# Fitting a Helical Minibinder to a Glyoxalase-Family Protein

A binder for this bacterial glyoxalase/bleomycin resistance/dioxygenase family protein faced a problem of mixed chemistry. The site combined aromatic and aliphatic side chains, presented by strands and flanking helices, with loops bearing charges and backbone hydrogen-bonding groups. All structures and binding outcomes described here came from computational prediction rather than measurement.

Target sequence: MKRFHVNVRIKDLTESVAFYTALFGTEPTVLKEDYAKWMLEDPRINFAISLRPENAGIEHLGIQAESPEELIEVYGRLKNAKATIREEGKCTCCYAKSEKSWITDPQGVDWEAFYTFGSATVYGEGQNARPASQTQNAVEV

Starting binder: HSSSSSSSSDDAARAFREFFRALWEALENGDGSPDFFRLAKEFAEAARESGGDPKAFAEAAARAYNRWRDSSSS

Folding the sequences together gives this model.
Amino acid sequence: MKRFHVNVRIKDLTESVAFYTALFGTEPTVLKEDYAKWMLEDPRINFAISLRPENAGIEHLGIQAESPEELIEVYGRLKNAKATIREEGKCTCCYAKSEKSWITDPQGVDWEAFYTFGSATVYGEGQNARPASQTQNAVEV
Amino acid sequence: HSSSSSSSSDDAARAFREFFRALWEALENGDGSPDFFRLAKEFAEAARESGGDPKAFAEAAARAYNRWRDSSSS
Repeated sequence: MKRFHVNVRIKDLTESVAFYTALFGTEPTVLKEDYAKWMLEDPRINFAISLRPENAGIEHLGIQAESPEELIEVYGRLKNAKATIREEGKCTCCYAKSEKSWITDPQGVDWEAFYTFGSATVYGEGQNARPASQTQNAVEV
Repeated sequence: HSSSSSSSSDDAARAFREFFRALWEALENGDGSPDFFRLAKEFAEAARESGGDPKAFAEAAARAYNRWRDSSSS
């Protein structure tokens, strides 16, 4: 069962963690100096915040698959919807090891379709389809 | 129930959670309807509008969700 993923740029980590902890009724699943993530089950959301005090907005949206097979189904649906897909393959980014692609929807919003198969202790690995390398110094998925 | 909270923070929090539920339900159905992508775009605009303040973000997202819901249910 997939998760909707979002990574929101925030200006103050402590304030934002407190707000989202209260909103979601649970502590973050991952908490770093510049990043926090809630892996929620009801609804199934991968909600992340990244400390970007000078640049508000969304880092990206995403669809987190739970298997390689589920990821292939997502690719098929996006191709049918005429989205532009840029496959990245396996990568280590945002403290995670993932297989992913970047998708631009018809309204110009960037999406990440990914399957996470491990974690990493090293922050900020290469990224070729999205300027995530600029954000990965502070971001975990 | 008529006893909705008068706190804008509580109302915004509820609408924010309902926004996520709507997005997740649309994803679970296996397609991104035009309404789904429109709502996601408004979510991104709310984040930009917030200036990185989580309360302002929740309030902006709640306004966007309420507009979307009202247009869908009319």

The binder had 74 residues and three helices. In each round, a script introduced mutations into the working design, the best binder so far, and the variant was compared with it.

## The first helix and the loops

Round 1 introduced F20R and G52W, which were expected to weaken binding greatly. Binder Phe20 had rested among target Phe4, Val6, Phe24, Ile45 and Phe47, while binder Gly52 made a backbone hydrogen bond with target Lys11. The variant had no reliable bound structure. Burying a charge in that nonpolar cluster was a likely cause, although the bulky tryptophan may have contributed.

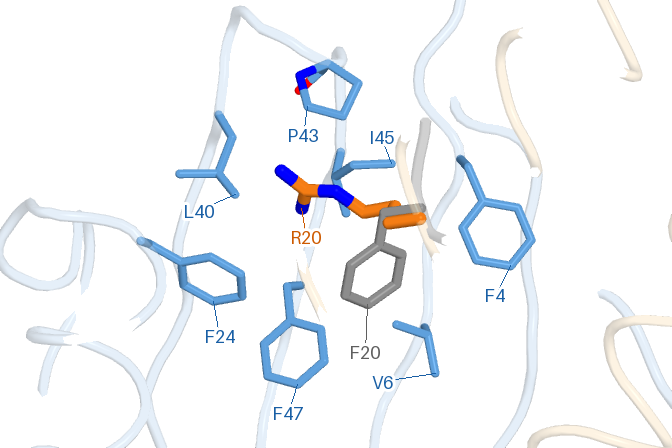
F20R, overlaid on the earlier pose near target Phe4, Ile45 and Phe47, with the old side chain gray, the new one orange and target residues blue. In every panel, a dashed line is a polar contact in that particular model; the text goes by what most predictions agree on, which may be fewer bonds.

With F16H and D53R in place in round 2, predicted binding was far weaker, and the binder could not be placed with confidence. Binder Phe16 had covered target Tyr20 and Leu23, a surface probably ill suited to polar histidine. Replacing binder Asp53 removed a negative charge near target Glu15, but any benefit was hidden.

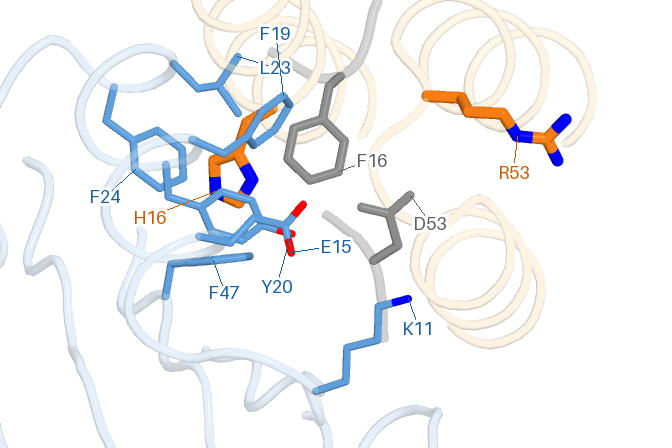
F16H and D53R, overlaid on the earlier pose near target Glu15, Tyr20 and Leu23.

In round 3, the model indicated that L23I and G32F strengthened the interface, and both entered the working design. Binder Ile23 kept leucine's contact with target Phe4. Binder Gly32 had made no steady contact, whereas phenylalanine reached target Ile63, Arg77 and Leu78; binder Phe37 also gained target Ala81. The newly covered surface plausibly explained the gain, though neither mutation was tested alone.

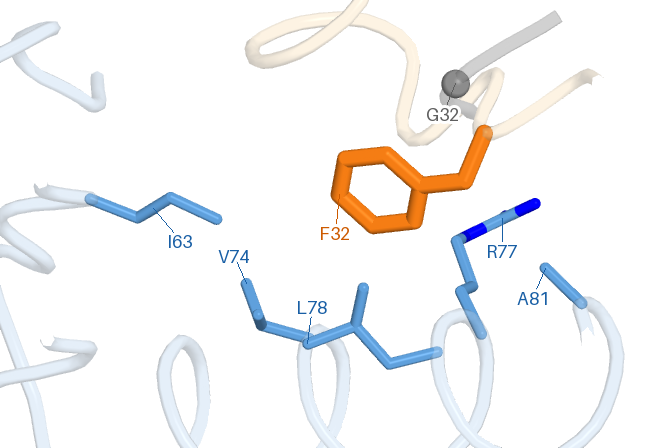
G32F beside target Ile63, Arg77 and Leu78.

The round 4 pair, R17L and F36L, was expected to leave binding about unchanged and was not kept. Binder Leu17 lay against target Leu23 and Phe24, where arginine had only grazed Leu23. Binder Leu36, however, lost phenylalanine's contact with target Trp111. The effects may have cancelled.

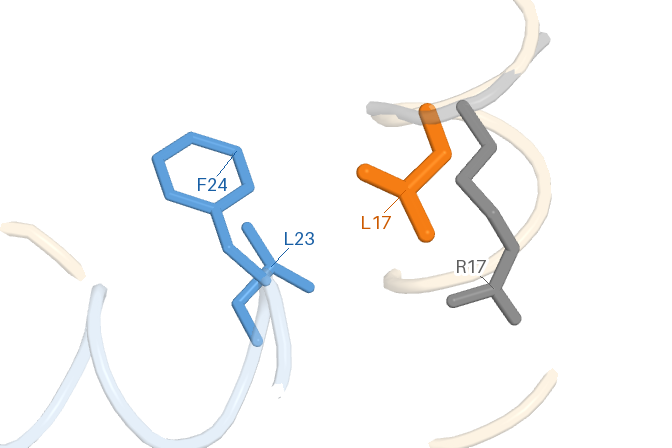
R17L beside target Leu23 and Phe24.

With F16N, F32Y and A47V in round 5, predicted binding fell sharply, and no dependable pose emerged. As in round 2, a polar residue replaced binder Phe16, suggesting that this position needed a nonpolar side chain. Yet binder Tyr32 also added a hydroxyl to the ring that had met target Ile63 and Leu78, and binder Val47 added bulk where alanine had touched target Gly57.

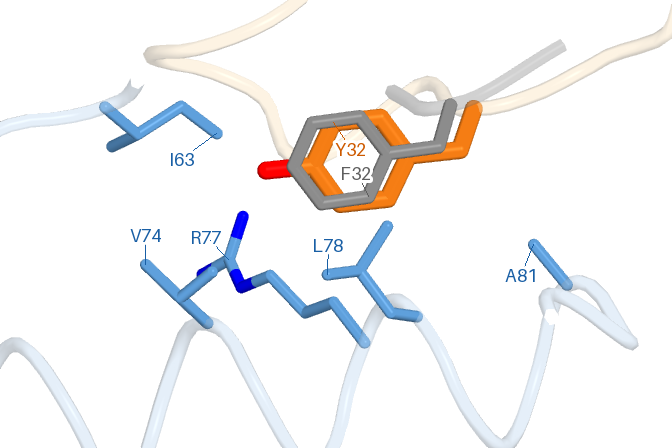
F32Y with target Ile63, Arg77 and Leu78.

## The second helix and the charged rim

For round 6, the model indicated that A12I, F32M and F37Y weakened the interface. Binder position 12 stayed clear of the target, and binder Met32 merely brushed target Ile63 and Leu78. Binder Phe37 had spanned target Leu78, Ala81, Asp105 and Pro106, but tyrosine retained only Asp105. Poorer coverage around target Leu78 was the probable cost.

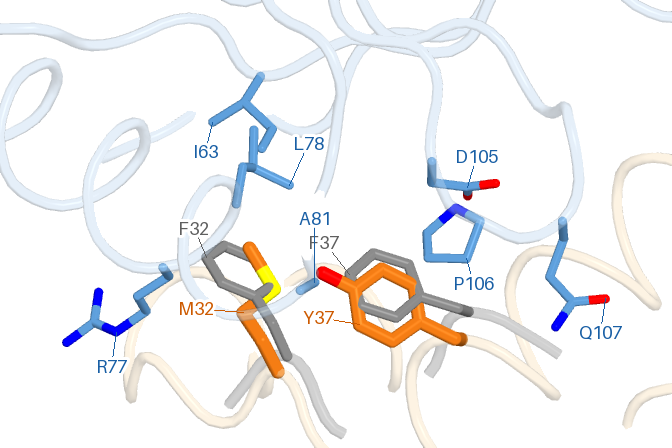
F37Y and F32M near target Ile63, Leu78, Ala81 and Asp105.

Round 7 combined I23A and F37H, which were expected to weaken binding severely. Binder Ala23 still touched target Phe4, with less side chain to offer. Binder His37 hydrogen-bonded to target Asp105 and met Pro106 and Gln107, but left Leu78 and Ala81. Binder Gly30 also lost its backbone hydrogen bond to target Arg77. The new polar contact apparently could not repay these losses.

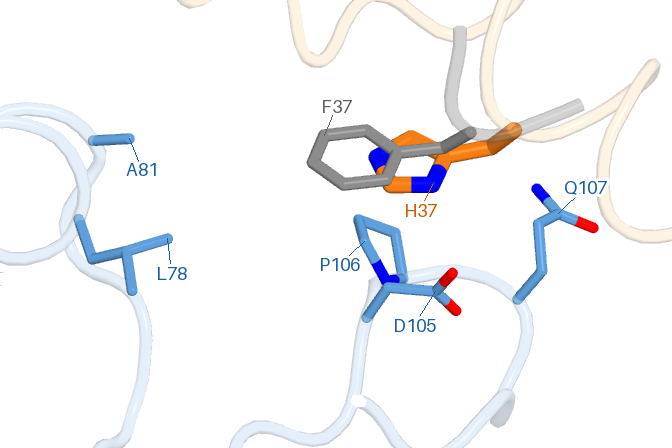
F37H near target Leu78, Ala81, Asp105 and Gln107.

With R21K and R38L in round 8, predicted binding was about the same, and the working design stood. Binder Lys21 lost arginine's salt bridge to target Asp42 and barely reached Pro43. Binder position 38 only skimmed target Gln107 with either residue. The salt bridge seemed dispensable, perhaps because water competes well for such charges.

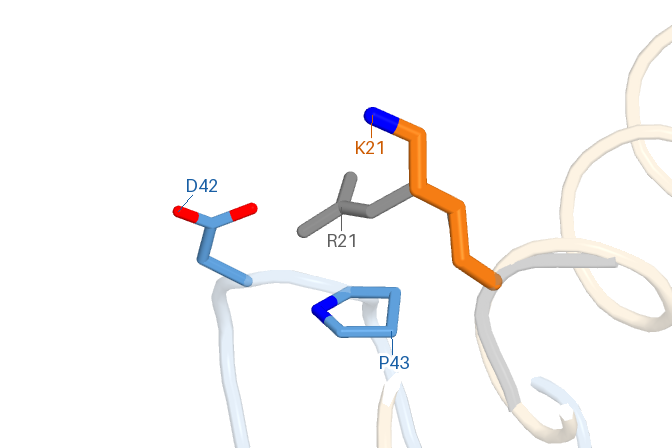
R21K beside target Asp42 and Pro43.

## Nonpolar contacts along the strands and helices

In round 9, the model indicated that L27D and P54Y greatly weakened the interface, leaving no trustworthy pose. Binder Leu27 had contacted target Phe4 and Ile63, where a carboxylate would be costly to bury. Binder Pro54 had nestled against target Ser16, Phe19 and Tyr20, where tyrosine may have been too large. Either mutation could have been responsible.

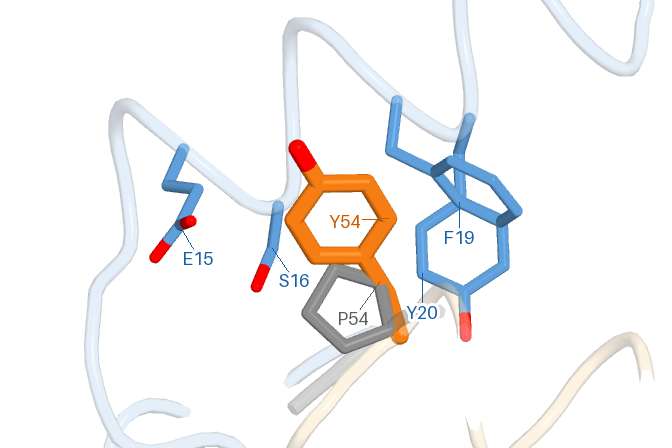
P54Y near target Ser16, Phe19 and Tyr20.

F20L and E28Y, tried in round 10, were expected to make little difference to binding and were set aside. Binder Leu20 retained target Phe4, Phe24, Ile45 and Phe47, suggesting that nonpolar character mattered more than aromaticity. Binder Tyr28 still touched target Met1, giving up glutamate's hydrogen bonds with Lys2 but also its possible repulsion from target Glu70.

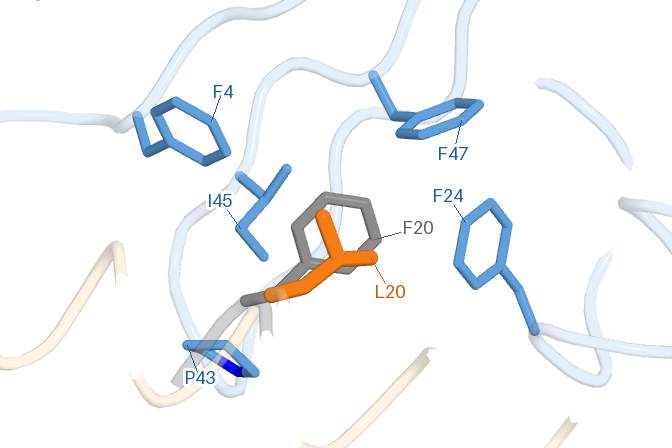
F20L among target Phe4, Phe24, Ile45 and Phe47.

With R21D and A44L in round 11, predicted binding was much weaker. Binder Asp21 faced target Asp42, turning attraction into likely repulsion. Binder Leu44 added target Leu61 and Val109 to alanine's contact with Ile58, but binder Gly52 lost its hydrogen bond to target Lys11. The larger side chain may have displaced the binder.

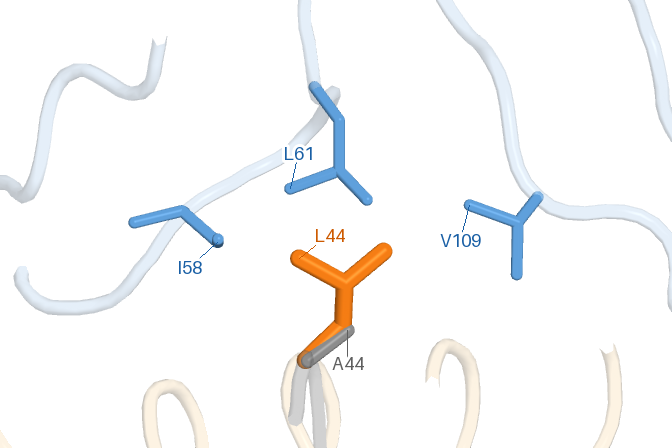
A44L beside target Ile58, Leu61 and Val109.

In round 12, the model indicated that G30N and G52N left the interface about as strong, so neither was retained. Binder Asn30 exchanged the backbone hydrogen bond to target Arg77 for bonds to Lys2 and Glu73. Binder Asn52 kept its link to target Lys11 and bonded to the backbone of target Arg52, Asn55 and Ala56. These bonds perhaps just replaced ones made with water.

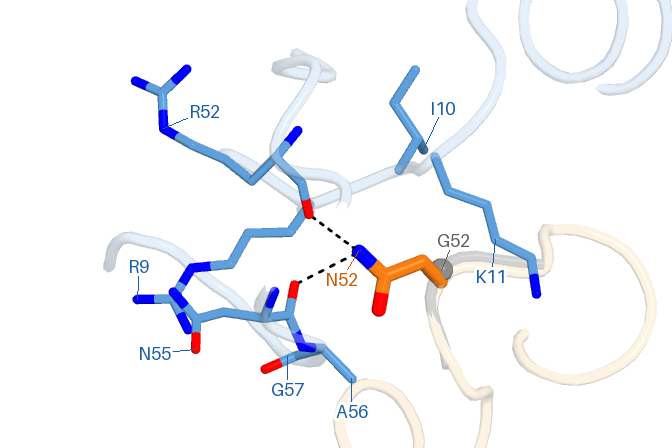
G52N near target Lys11, Arg52, Asn55 and Ala56.

Round 13 brought L27I and A58V, which were expected to strengthen binding and joined the working design. Binder Ile27 kept target Phe4 and Ile63 and added Lys2, while binder Val58 offered target Phe19 more hydrocarbon than alanine had. Binder Trp24 gained target Arg3, although binder Phe16 lost Tyr20. A modest refinement of fit at either position could explain the result.

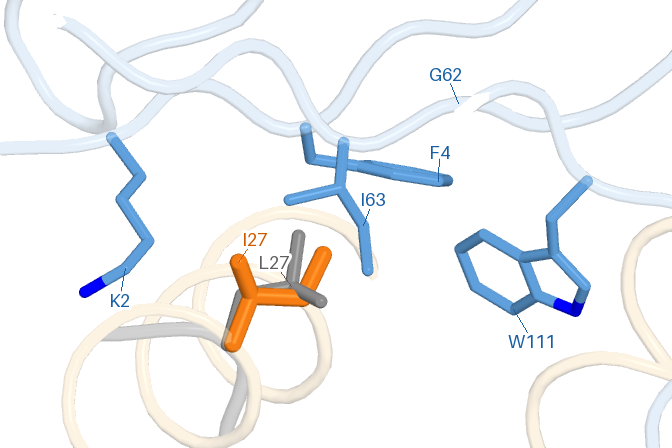
L27I beside target Lys2, Phe4 and Ile63.

With I23E, W24F and A40S in round 14, predicted binding was far weaker and the pose uncertain. Binder Glu23 put a charge where isoleucine had met target Phe4. Binder Phe24 lacked the indole NH with which tryptophan could bond to the backbone of target Lys2, and binder Ser40 made the contact point with target Trp111 polar. Their individual costs could not be separated.

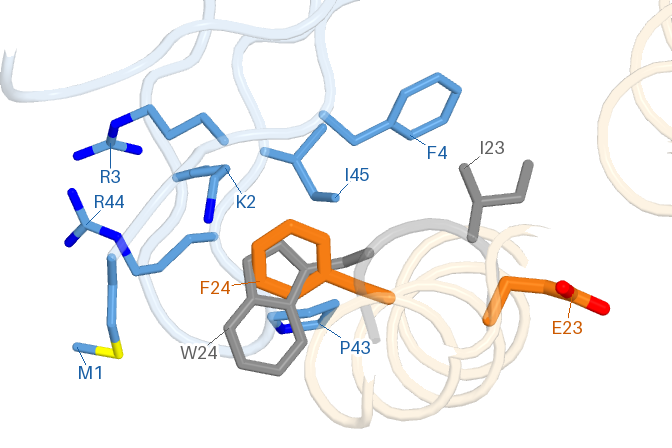
W24F and I23E, overlaid on the earlier pose near target Lys2, Phe4 and Pro43.

## The central strands and the periphery

In round 15, the model indicated that F43L and S72R strengthened the interface, and both were carried forward. Binder Leu43 kept target Phe4 but gave up Val6 and Leu61; binder position 72 made no steady contact before or after. Meanwhile, binder Phe20 traded target Phe24 for Val6, and binder Arg17 formed a salt bridge and a hydrogen bond with target Asp42. The smaller leucine may have let the helices settle differently.

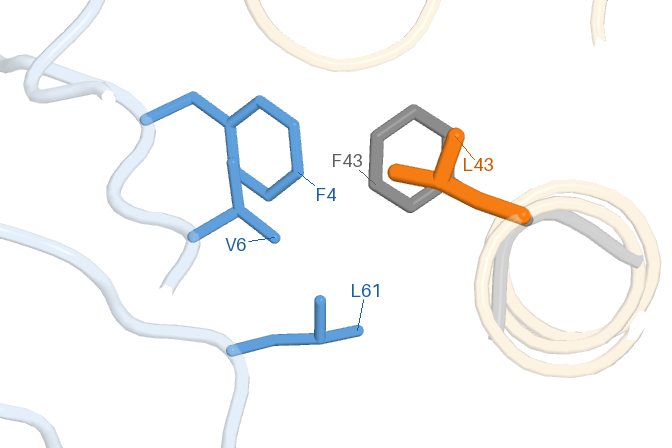
F43L near target Phe4, Val6 and Leu61.

S6N, S7M and S9D, in round 16, were expected to strengthen binding and became part of the working design. None of these binder positions steadily touched the target, before or after. Binder Asp53 no longer lay close to target Glu15, but the contacts did not otherwise explain the gain.

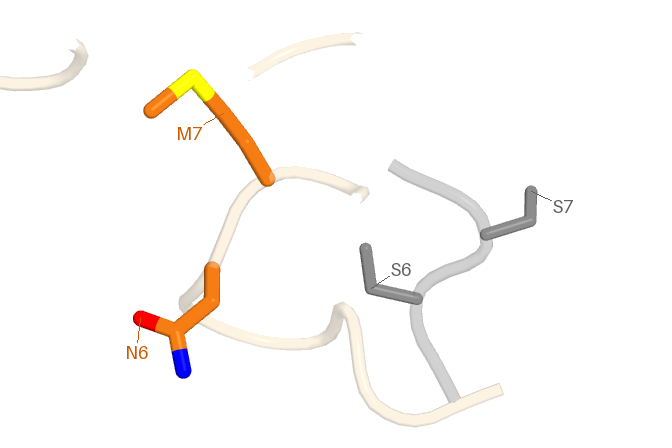
S6N and S7M, with the old binder overlaid on the new pose and no target residue near enough to draw.

With F20L and G51R in round 17, predicted binding was essentially unchanged, and the variant was dropped. Binder Leu20 held target Phe4 and Ile45 but lost Val6 and Phe47. Binder Arg51, like glycine, scarcely reached target Lys11 and Ala56. Leucine again appeared tolerable at position 20.

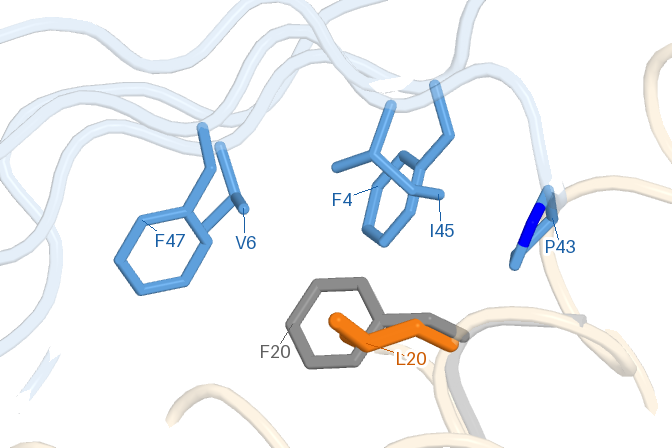
F20L near target Phe4, Val6, Ile45 and Phe47.

In round 18, the model indicated that E28W, F37M and A44M weakened the interface. Binder Trp28 kept target Met1 but lost the hydrogen bond to Lys2, a loss tolerated in round 10. Binder Met37 retained only target Asp105, while binder Met44 extended to target Leu61 and Val109. Losing the ring at 37 or crowding at 44 therefore seemed the likelier cause.

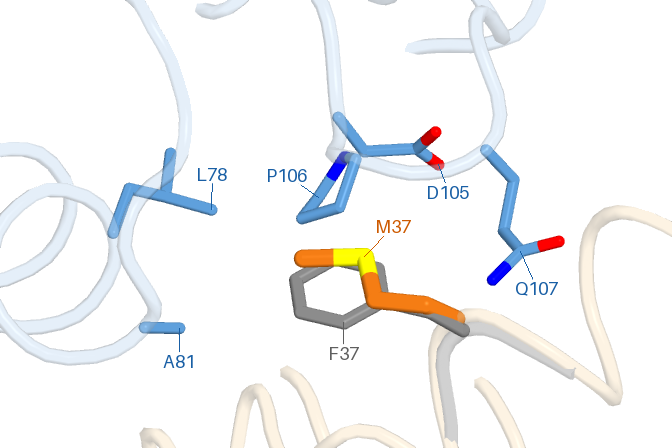
F37M near target Leu78, Ala81, Asp105 and Pro106.

## The interface as a whole

The best design came from round 16 and carried S6N, S7M, S9D, L23I, L27I, G32F, F43L, A58V and S72R. It had a confidently modelled interface and was predicted to bind far better than the starting binder.

Final binder: HSSSSNMSDDDAARAFREFFRAIWEAIENGDFSPDFFRLAKELAEAARESGGDPKAFVEAAARAYNRWRDSRSS

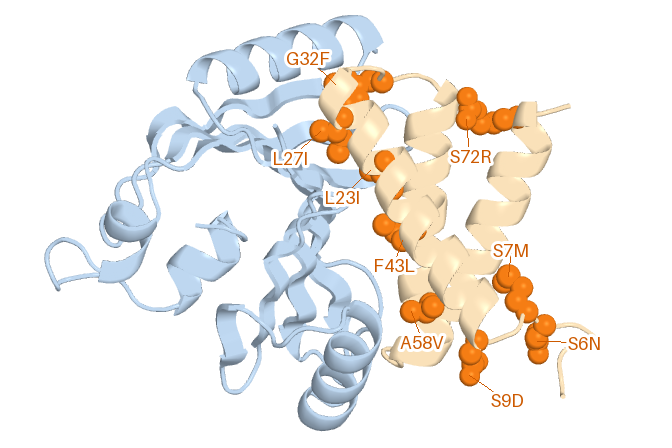
The final complex, with the target pale blue, the binder pale orange and side chains that differ from the start as orange spheres.

Since mutations always came in groups, preferences at single positions remained inferences. The predictions favored a nonpolar center around target Phe4, supplied by binder Phe20 (or leucine), Ile23, Ile27 and Leu43. They also favored phenylalanine at binder positions 32 and 37, covering the patch around target Leu78, and at 16, against target Leu23. Binder Pro54 and Val58 provided compact nonpolar partners for target Phe19, and binder Trp24 combined packing with a hydrogen bond to the backbone of target Lys2. Small alanines appeared to suit binder positions 40 and 44, and positive side chains suited the neighborhood of target Asp42.

The predictions argued against charges at binder positions 20, 23 and 27, polar residues at 16, an acid at 21, added bulk at 44 or 54, and replacing either ring at 32 or 37. Extra hydrogen bonds from the loops brought no evident gain; the modelled interface rewarded well-fitted nonpolar coverage more.